# Side-chain changes in a nanobody against a helix-turn-helix regulator

The target was a helix-turn-helix transcriptional regulator from Gammaproteobacteria.

Target sequence: MTLQSLKHEALKNEDVKQEYDRLESEFTLIEQLIAMRKEAGLTQEQLAQKMQTHKSNISRLEKENSNPSWKTLLKYANVCGFELSLTLHKKESHISR

Starting nanobody (VHH), numbered sequentially along the chain: QVQLQESGGGLVQPGGSLRLSCAASGFTFSRYDMSWVRQAPGEGREWVSGITRDGSRTDYADSVKGRFTIARDNVKNTLYLLMDSLKSDDTAVYYCAKTMIYRGIPVIIQFGSWGQGTQVTVSS

Backbone model:
Amino acid sequence: MTLQSLKHEALKNEDVKQEYDRLESEFTLIEQLIAMRKEAGLTQEQLAQKMQTHKSNISRLEKENSNPSWKTLLKYANVCGFELSLTLHKKESHISR
Amino acid sequence: QVQLQESGGGLVQPGGSLRLSCAASGFTFSRYDMSWVRQAPGEGREWVSGITRDGSRTDYADSVKGRFTIARDNVKNTLYLLMDSLKSDDTAVYYCAKTMIYRGIPVIIQFGSWGQGTQVTVSS
């Protein structure tokens, strides 16, 4: 049984799938923060200076279990030359699946 | 420069099909989750579908689930949206975008202004 096959079987359980999705999103967020900084050509120190904060705060932000506020995330991205925006989600109210 | 170029839109009848493409350049495409987003006249942008950077996971808005299929080719740096069973409510300009997930919410990561997108019109 391959790793992908095991992952597929585990994700059939809805509780396991929900936790896996949360963890995967958290890792992807951190990786994309770091990618934005590196694409901007900034060290952690340089980014911290532009954000008017300490380098230690950037280092902590880039760790696996960071939980940045939306405002912090916006500032981080903007300093790196990116804009972040939320999207609308249409809801199908009162409709049974 | 970062460029996302959408194509493949057109005029179709209800029940028809289209395949949208998004050619990406100027960044490392395989490092980013990608999404399709659409905007109908007079409305905000609506997230349609997303795909993880390695293509292992996909997700869809409830309004398109079962009808649309997102795919990516990290060798060709291209994102796709296969649209089946099109409805008038699907009429919009469609854009591709780099995204990330923040607390379960898709967030658009934008470098520069939005492109032209590709128009999809579903009319009887």
């Amino acid at each position: 049984m391959t790793l992908q096959s095991l992952k597929h079987e585990a994700l059939k359980n809805e509780d396991v799938k929900q936790e896996y999705d949360r963890l995967e999103s958290e890792f992807t967020l951190i990786e994309q923060l770091i990618a934005m900084r590196k694409e901007a050509g900034l060290t952690q120190e340089q980014l911290a200076q532009k954000m008017q904060t300490h380098k230690s705060n950037i280092s902590r932000l880039e760790k696996e279990n960071s939980n940045p506020s939306w405002k912090t995330l916006l500032k981080y991205a903007n300093v790196c030359g990116f804009e972040l925006s939320l999207t609308l989600h249409k809801k199908e109210s009162h409709i049974s699946r | 420069q970062v460029q996302l170029q959408e194509s493949g839109g057109g005029l179709v009848q209800p029940g028809g099909s289209l395949r949208l493409s998004c050619a990406a350049s100027g960044f490392t495409f395989s490092r980013y989750d990608m999404s399709w987003v659409r905007q109908a006249p007079g409305e905000g942008r609506e997230w349609v579908s997303g795909i993880t950077r390695d293509g292992s996971r996909t997700d869809y808005a409830d309004s398109v689930k079962g009808r649309f299929t997102i795919a990516r080719d990290n060798v060709k740096n291209t994102l796709y949206l296969l649209m089946d069973s099109l409805k008038s409510d699907d009429t919009a300009v469609y854009y591709c975008a780099k995204t990330m997930i923040y607390r379960g919410i898709p967030v658009i990561i934008q470098f520069g202004s939005w492109g032209q997108g590709t128009q999809v019109t579903v009319s009887s």

All structures were computed, and every binding outcome was inferred from them rather than measured.

1. The first mutant changed Y to V at position 32, in CDR1, where the tyrosine had packed against target Q32 and hydrogen-bonded to target E39. The binder's predicted grip was thereby loosened, and the starting design remained the incumbent. The valine made no lasting contact, the binder shifted, and its R53 lost a salt bridge to target E31. Valine was probably too short to replace the aromatic ring.

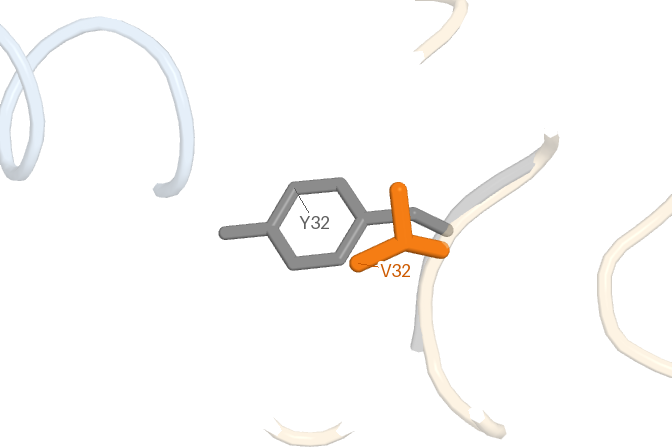
Y to V at position 32, with the old binder laid onto the new pose, the old side chain gray and the new orange; target residues, blue in close-ups, are too distant to appear here. The close-ups each come from a single predicted structure, whose polar contacts are dashed; some don't hold up in repeat predictions, and the text doesn't count them.

2. The change of K to N at position 98 replaced a CDR3 lysine that only grazed target E39 and F82. Versus the incumbent, this mutant was predicted to be about as good a binder, and it was not kept. The asparagine had no steady partner, while binder Y32 moved its packing from target Q32 to A35. The lysine's marginal contacts apparently contributed little.

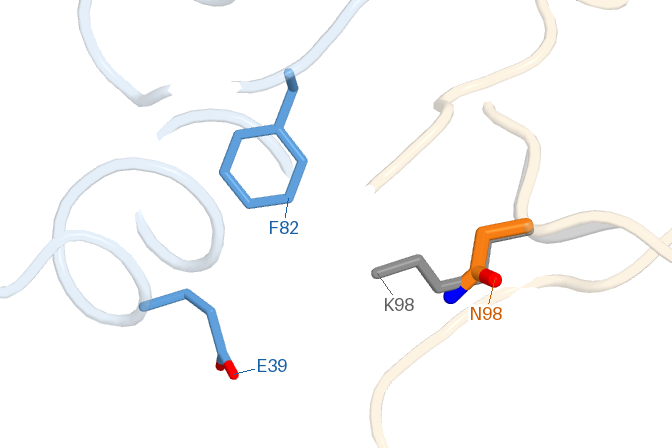
K to N at position 98, with target E39 and F82.

3. The change of P to A at position 106 removed a CDR3 proline that rested against target H89. It was predicted to leave the nanobody far less able to bind, and was discarded. No reliable pose emerged, so contacts could not explain the loss. One possibility is that proline restrained the loop in a way alanine could not.

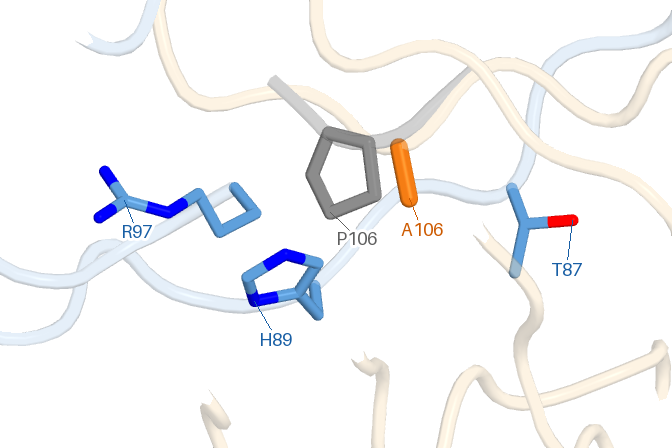
P to A at position 106, with target T87, H89 and R97.

4. The change of Q to K at position 110 affected a CDR3 residue whose backbone hydrogen-bonded to that of target E83. On the computed evidence, it was a non-event for binding, and the incumbent stood. Lysine preserved the bond, which required no particular side chain, and a new salt bridge between binder R31 and target E31 brought no evident benefit.

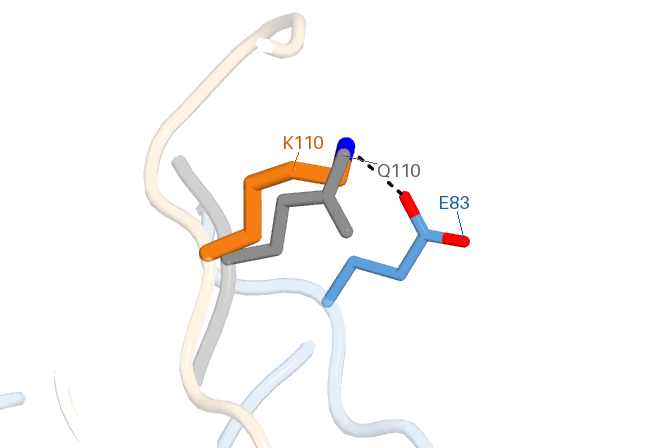
Q to K at position 110, with target E83.

5. The same backbone partner of target E83 was next changed from Q to W at position 110. Predicted recognition of the target was poorer than in the incumbent, and glutamine was retained. The mutant could not be placed with confidence. Since flexible lysine had been tolerated, the bulky, rigid indole may have been hard to accommodate beside the target's strand.

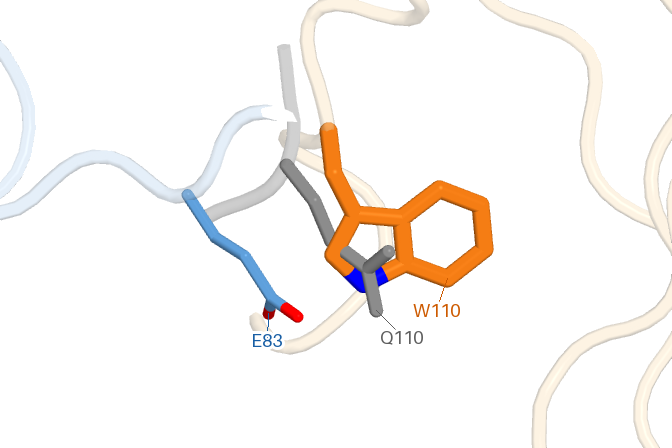
Q to W at position 110, with target E83.

6. CDR1 was altered by Y to W at position 32 and D to H at position 33. The tyrosine had contacted target Q32 and E39, whereas the aspartate scarcely reached target T28. The modelled grip was thereby tightened, and this mutant became the incumbent. The tryptophan hydrogen-bonded to target E39 and covered Q32, A35 and M36 on the same helix, while the histidine packed against target T28. Broader coverage of the helix plausibly helped, although neither change could be credited alone.

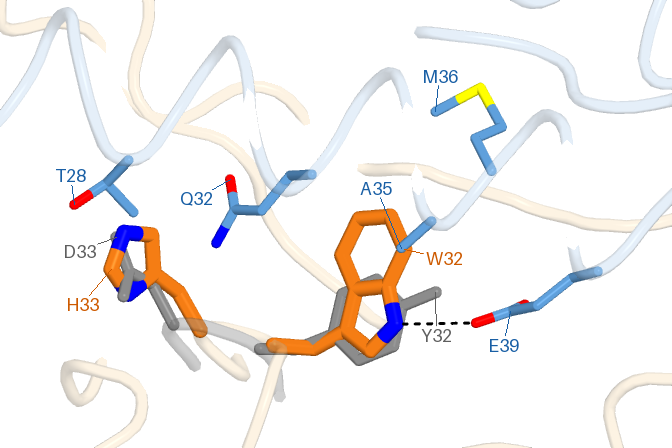
Y to W at position 32 and D to H at position 33, with target T28, Q32, A35, M36 and E39.

7. This mutant combined R to H at position 53, in CDR2, with P to S at position 106. The arginine had packed against target T28 and formed a salt bridge with target E31, and the proline's backbone had hydrogen-bonded to target T87. Versus the incumbent, the mutant was predicted to be the weaker binder, and it was dropped. Serine kept the backbone bonds, but histidine lost the salt bridge and only brushed T28. Lost charge pairing, a looser loop or both could have been responsible.

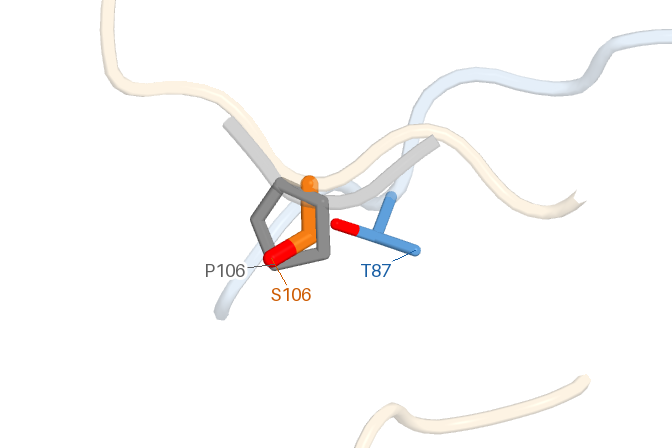
P to S at position 106, with target T87.

8. The changes R to N at position 103 and P to T at position 106 replaced CDR3 residues that hydrogen-bonded to target N67 and T87, respectively. They were expected to leave the nanobody about as able to bind, and neither was adopted. Asparagine hardly reached N67, whereas threonine kept the backbone bonds and also packed against T87. Branched threonine favors an extended backbone and may have substituted for proline, though opposing effects of the two changes could also have cancelled.

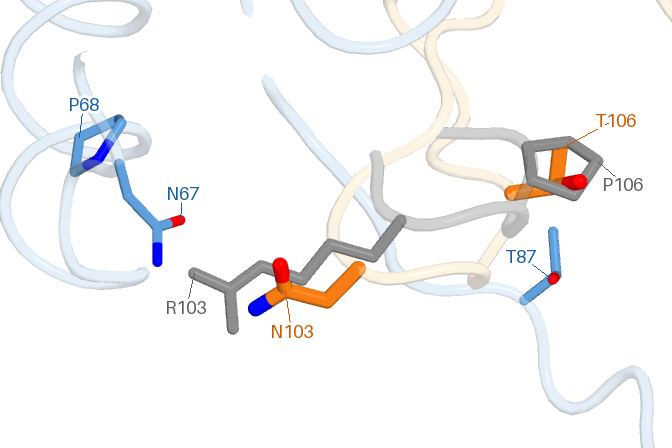
R to N at position 103 and P to T at position 106, with target N67, P68 and T87.

9. The change of R to S at position 31 shortened a CDR1 residue that bonded to target Q32 through its backbone. Judged by the predictions, this was a gain for binding, and it was carried forward. Serine kept that bond, while binder W32 gained packing against target F82, binder M100 against target L84, and binder R103 bonded to the backbone of target P68. Removing a long side chain with no steady partner may have let the neighboring loops settle more closely.

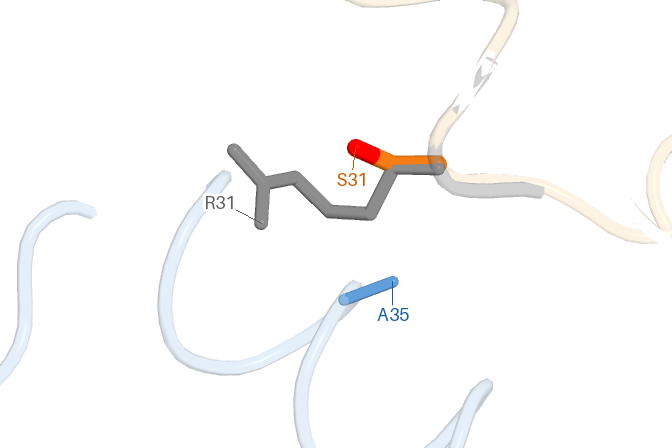
R to S at position 31, with target A35 and the old binder laid onto the new pose.

10. The change of G to Y at position 104 put a ring on a CDR3 residue that lay just within reach of target S25. Computed recognition was far poorer than in the incumbent, so glycine stayed. Without a trustworthy pose, the cause remained uncertain. The loop may have needed glycine's backbone freedom, or lacked room for a large side chain.

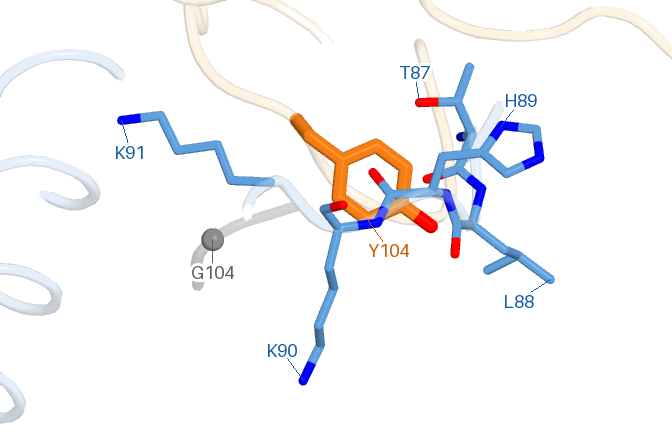
G to Y at position 104, with the mutant laid onto the earlier pose beside target T87, L88, H89, K90 and K91.

11. The binder was altered by T to S at position 99, a CDR3 site in glancing contact with target Q32. Its predicted grip stayed much as it was, and the change was not kept. Serine touched Q32 just as lightly, suggesting that threonine's methyl group mattered little. A salt bridge appeared between framework E43 and target K90 without evident advantage.

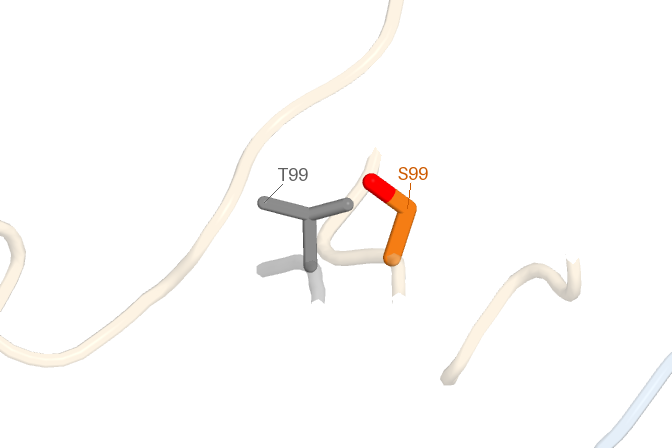
T to S at position 99, with no target residue near enough to be drawn.

12. Two CDR3 changes came together, Y to L at position 102 and I to M at position 108. The tyrosine had hydrogen-bonded to the backbone of target P68 and W70 and packed against W70 and L73; the isoleucine had paired with the backbone of target S85 and lain against T87. Versus the incumbent, the mutant was predicted to be much the weaker binder, and it was rejected. Leucine held no stable contact, and methionine's backbone paired with target T87 instead of S85. Losing the tyrosine's ring and hydroxyl was a likely cause, but the altered strand pairing could also have contributed.

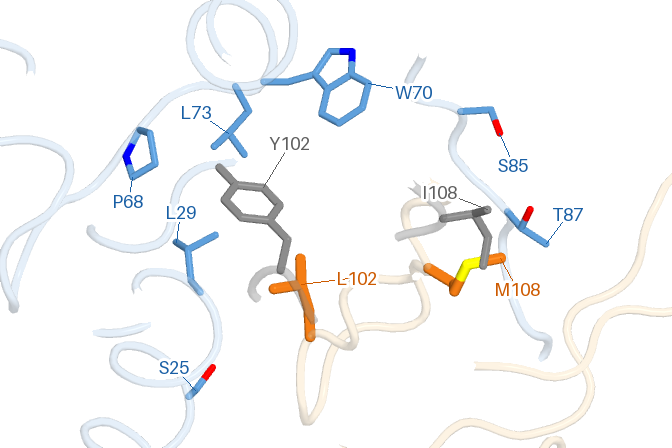
Y to L at position 102 and I to M at position 108, with target S25, L29, P68, W70, L73, S85 and T87.

13. The next mutant carried T to V at position 99 and Q to M at position 110, whose old residues had skimmed target Q32 and paired with the backbone of target E83, respectively. The combination was modelled as leaving the nanobody far less able to bind, and was set aside. Methionine kept the backbone bond, but valine had no steady contact, the pose moved, and binder W32 and I109 lost their packing against target F82 and M36, respectively. Since serine had been tolerated at position 99, a hydroxyl may have mattered there, although the methionine could not be excluded as a cause.

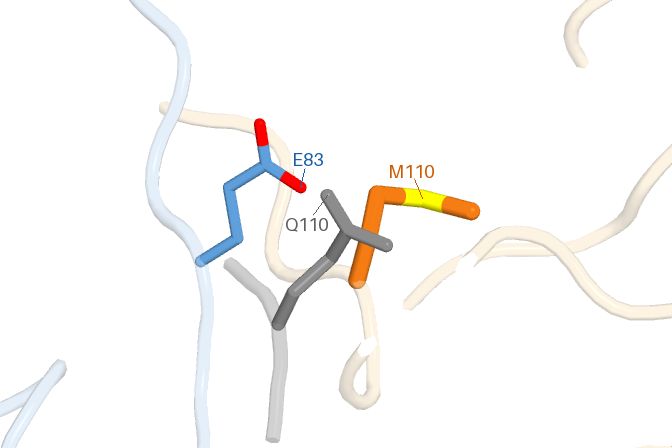
Q to M at position 110, with target E83 and the old binder laid onto the new pose.

14. The change of R to E at position 103 reversed the charge of a residue that hydrogen-bonded to target N67 and the backbone of target P68. As computed, it was a loss for binding, and arginine was retained. Glutamate found no lasting partner, and the binder lost packing contacts with target F82, L84 and T87. Unlike arginine or the asparagine tried earlier, a charged glutamate side chain cannot donate hydrogen bonds, and it may have been unwelcome near the acidic stretch around target D21 and E24.

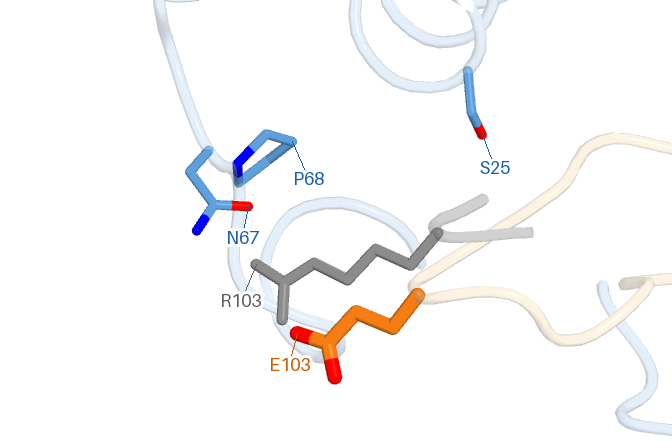
R to E at position 103, with target S25, N67 and P68.

15. The change of I to L at position 101 reshaped a CDR3 side chain that lightly touched target S25, T28 and L29. Predicted recognition was about equal to that of the incumbent, which was kept. Leucine made the same faint contacts, and binder R57 gained a salt bridge to target D21. The fit here seemed too loose to distinguish the two isomers.

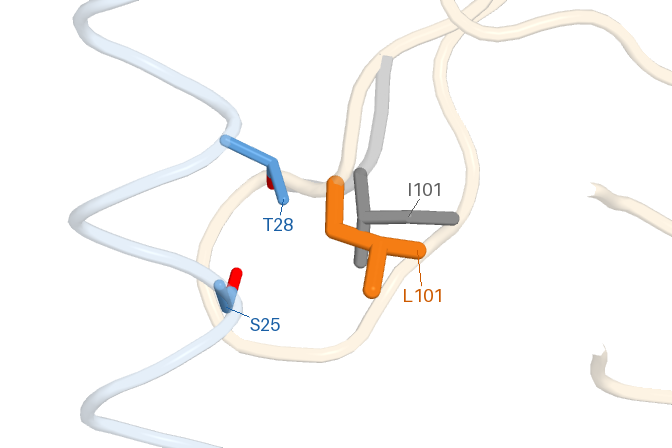
I to L at position 101, with target S25 and T28.

16. CDR1 was altered by W to Y at position 32 and H to Y at position 33. The tryptophan had lain against target A35, M36, E39 and F82, and the histidine against target T28 and Q32, with a backbone bond to the latter. The predicted grip was thereby loosened, and the incumbent stood. Binder Y32 packed only against target A35 and hydrogen-bonded to E39, while binder Y33 retained only target T28. Reduced coverage of the helix was a plausible cause, though this mutant alone could not apportion it between the changes.

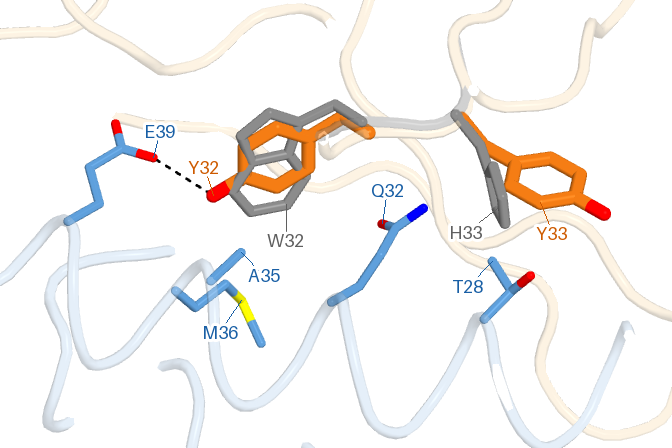
W to Y at position 32 and H to Y at position 33, with target T28, Q32, A35, M36 and E39 and the old binder laid onto the new pose.

17. The change of H to Y at position 33 was then made alone, again replacing the histidine that contacted target T28 and Q32. Versus the incumbent, this mutant was predicted to be the stronger binder, and it was adopted. Tyrosine preserved the histidine's contacts, binder R57 engaged target D21 and E24, and framework R45 paired with the backbone of target L88. The larger ring may have seated the binder more favorably. The comparison also traced the preceding loss to the removal of binder W32.

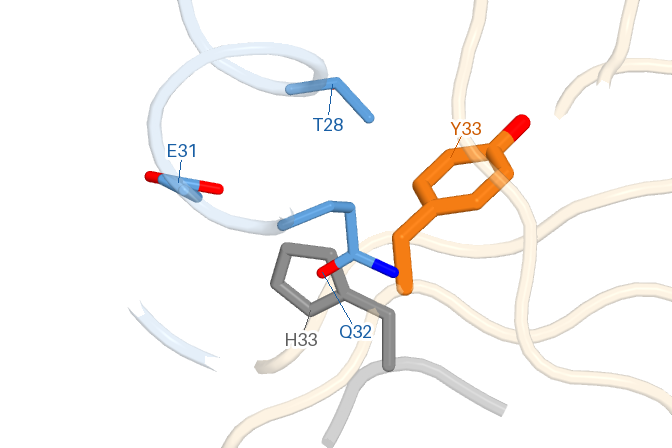
H to Y at position 33, with target T28, E31 and Q32.

18. The change of I to V at position 109 trimmed a CDR3 side chain nestled among target Q32, M36, F82 and L84. It was predicted to leave the nanobody less able to bind, and isoleucine was retained. Valine lost Q32 but kept the other partners, while binder W32 and Y33 stopped packing against target F82 and Q32, respectively. Despite new contacts elsewhere, the smaller residue probably underfilled the space between the target's helix and strand.

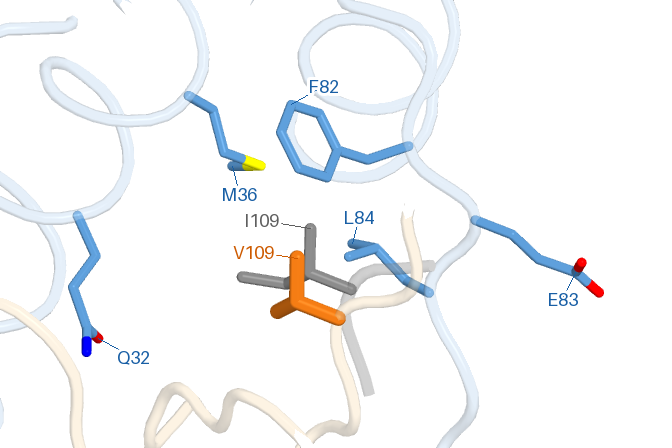
I to V at position 109, with target Q32, M36, F82, E83 and L84.

The best design overall was mutant 17, which carried R to S at position 31, Y to W at position 32 and D to Y at position 33. It was predicted to bind far better than the starting nanobody, with a confidently modelled interface.

Final sequence: QVQLQESGGGLVQPGGSLRLSCAASGFTFSSWYMSWVRQAPGEGREWVSGITRDGSRTDYADSVKGRFTIARDNVKNTLYLLMDSLKSDDTAVYYCAKTMIYRGIPVIIQFGSWGQGTQVTVSS

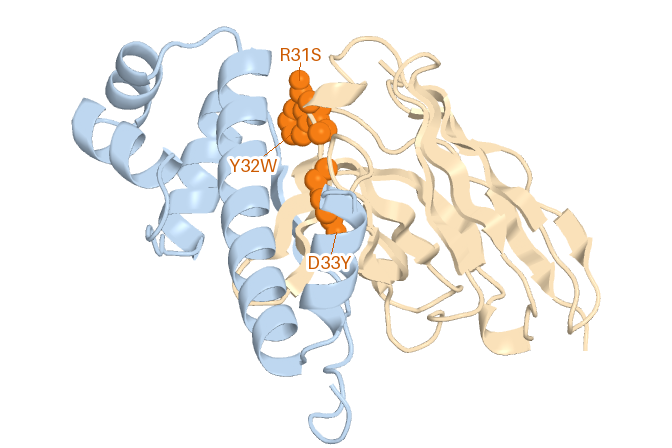
The whole final complex, with the target pale blue, the binder pale orange and the side chains that differ from the start as orange spheres.

Taken together, the predictions favored a binder that covered the target's helix from T28 to E39 while pairing with its strand around E83 and S85. In CDR1, this meant a small serine at position 31, tryptophan at 32 and tyrosine at 33. In CDR3, the favored design placed hydrophobic M100, V107 and I109 around target L84, set Y102 against target W70 and L73, and made backbone bonds from positions 106, 108 and 110. Arginines at binder positions 53 and 57 complemented target E31, D21 and E24.

The predictions disfavored smaller residues at binder positions 32 and 109, glutamate at 103, tyrosine in place of G104, alanine at 106 and tryptophan at 110. They also argued for keeping binder R53, Y102 and a hydroxyl at position 99, although that evidence came from paired changes.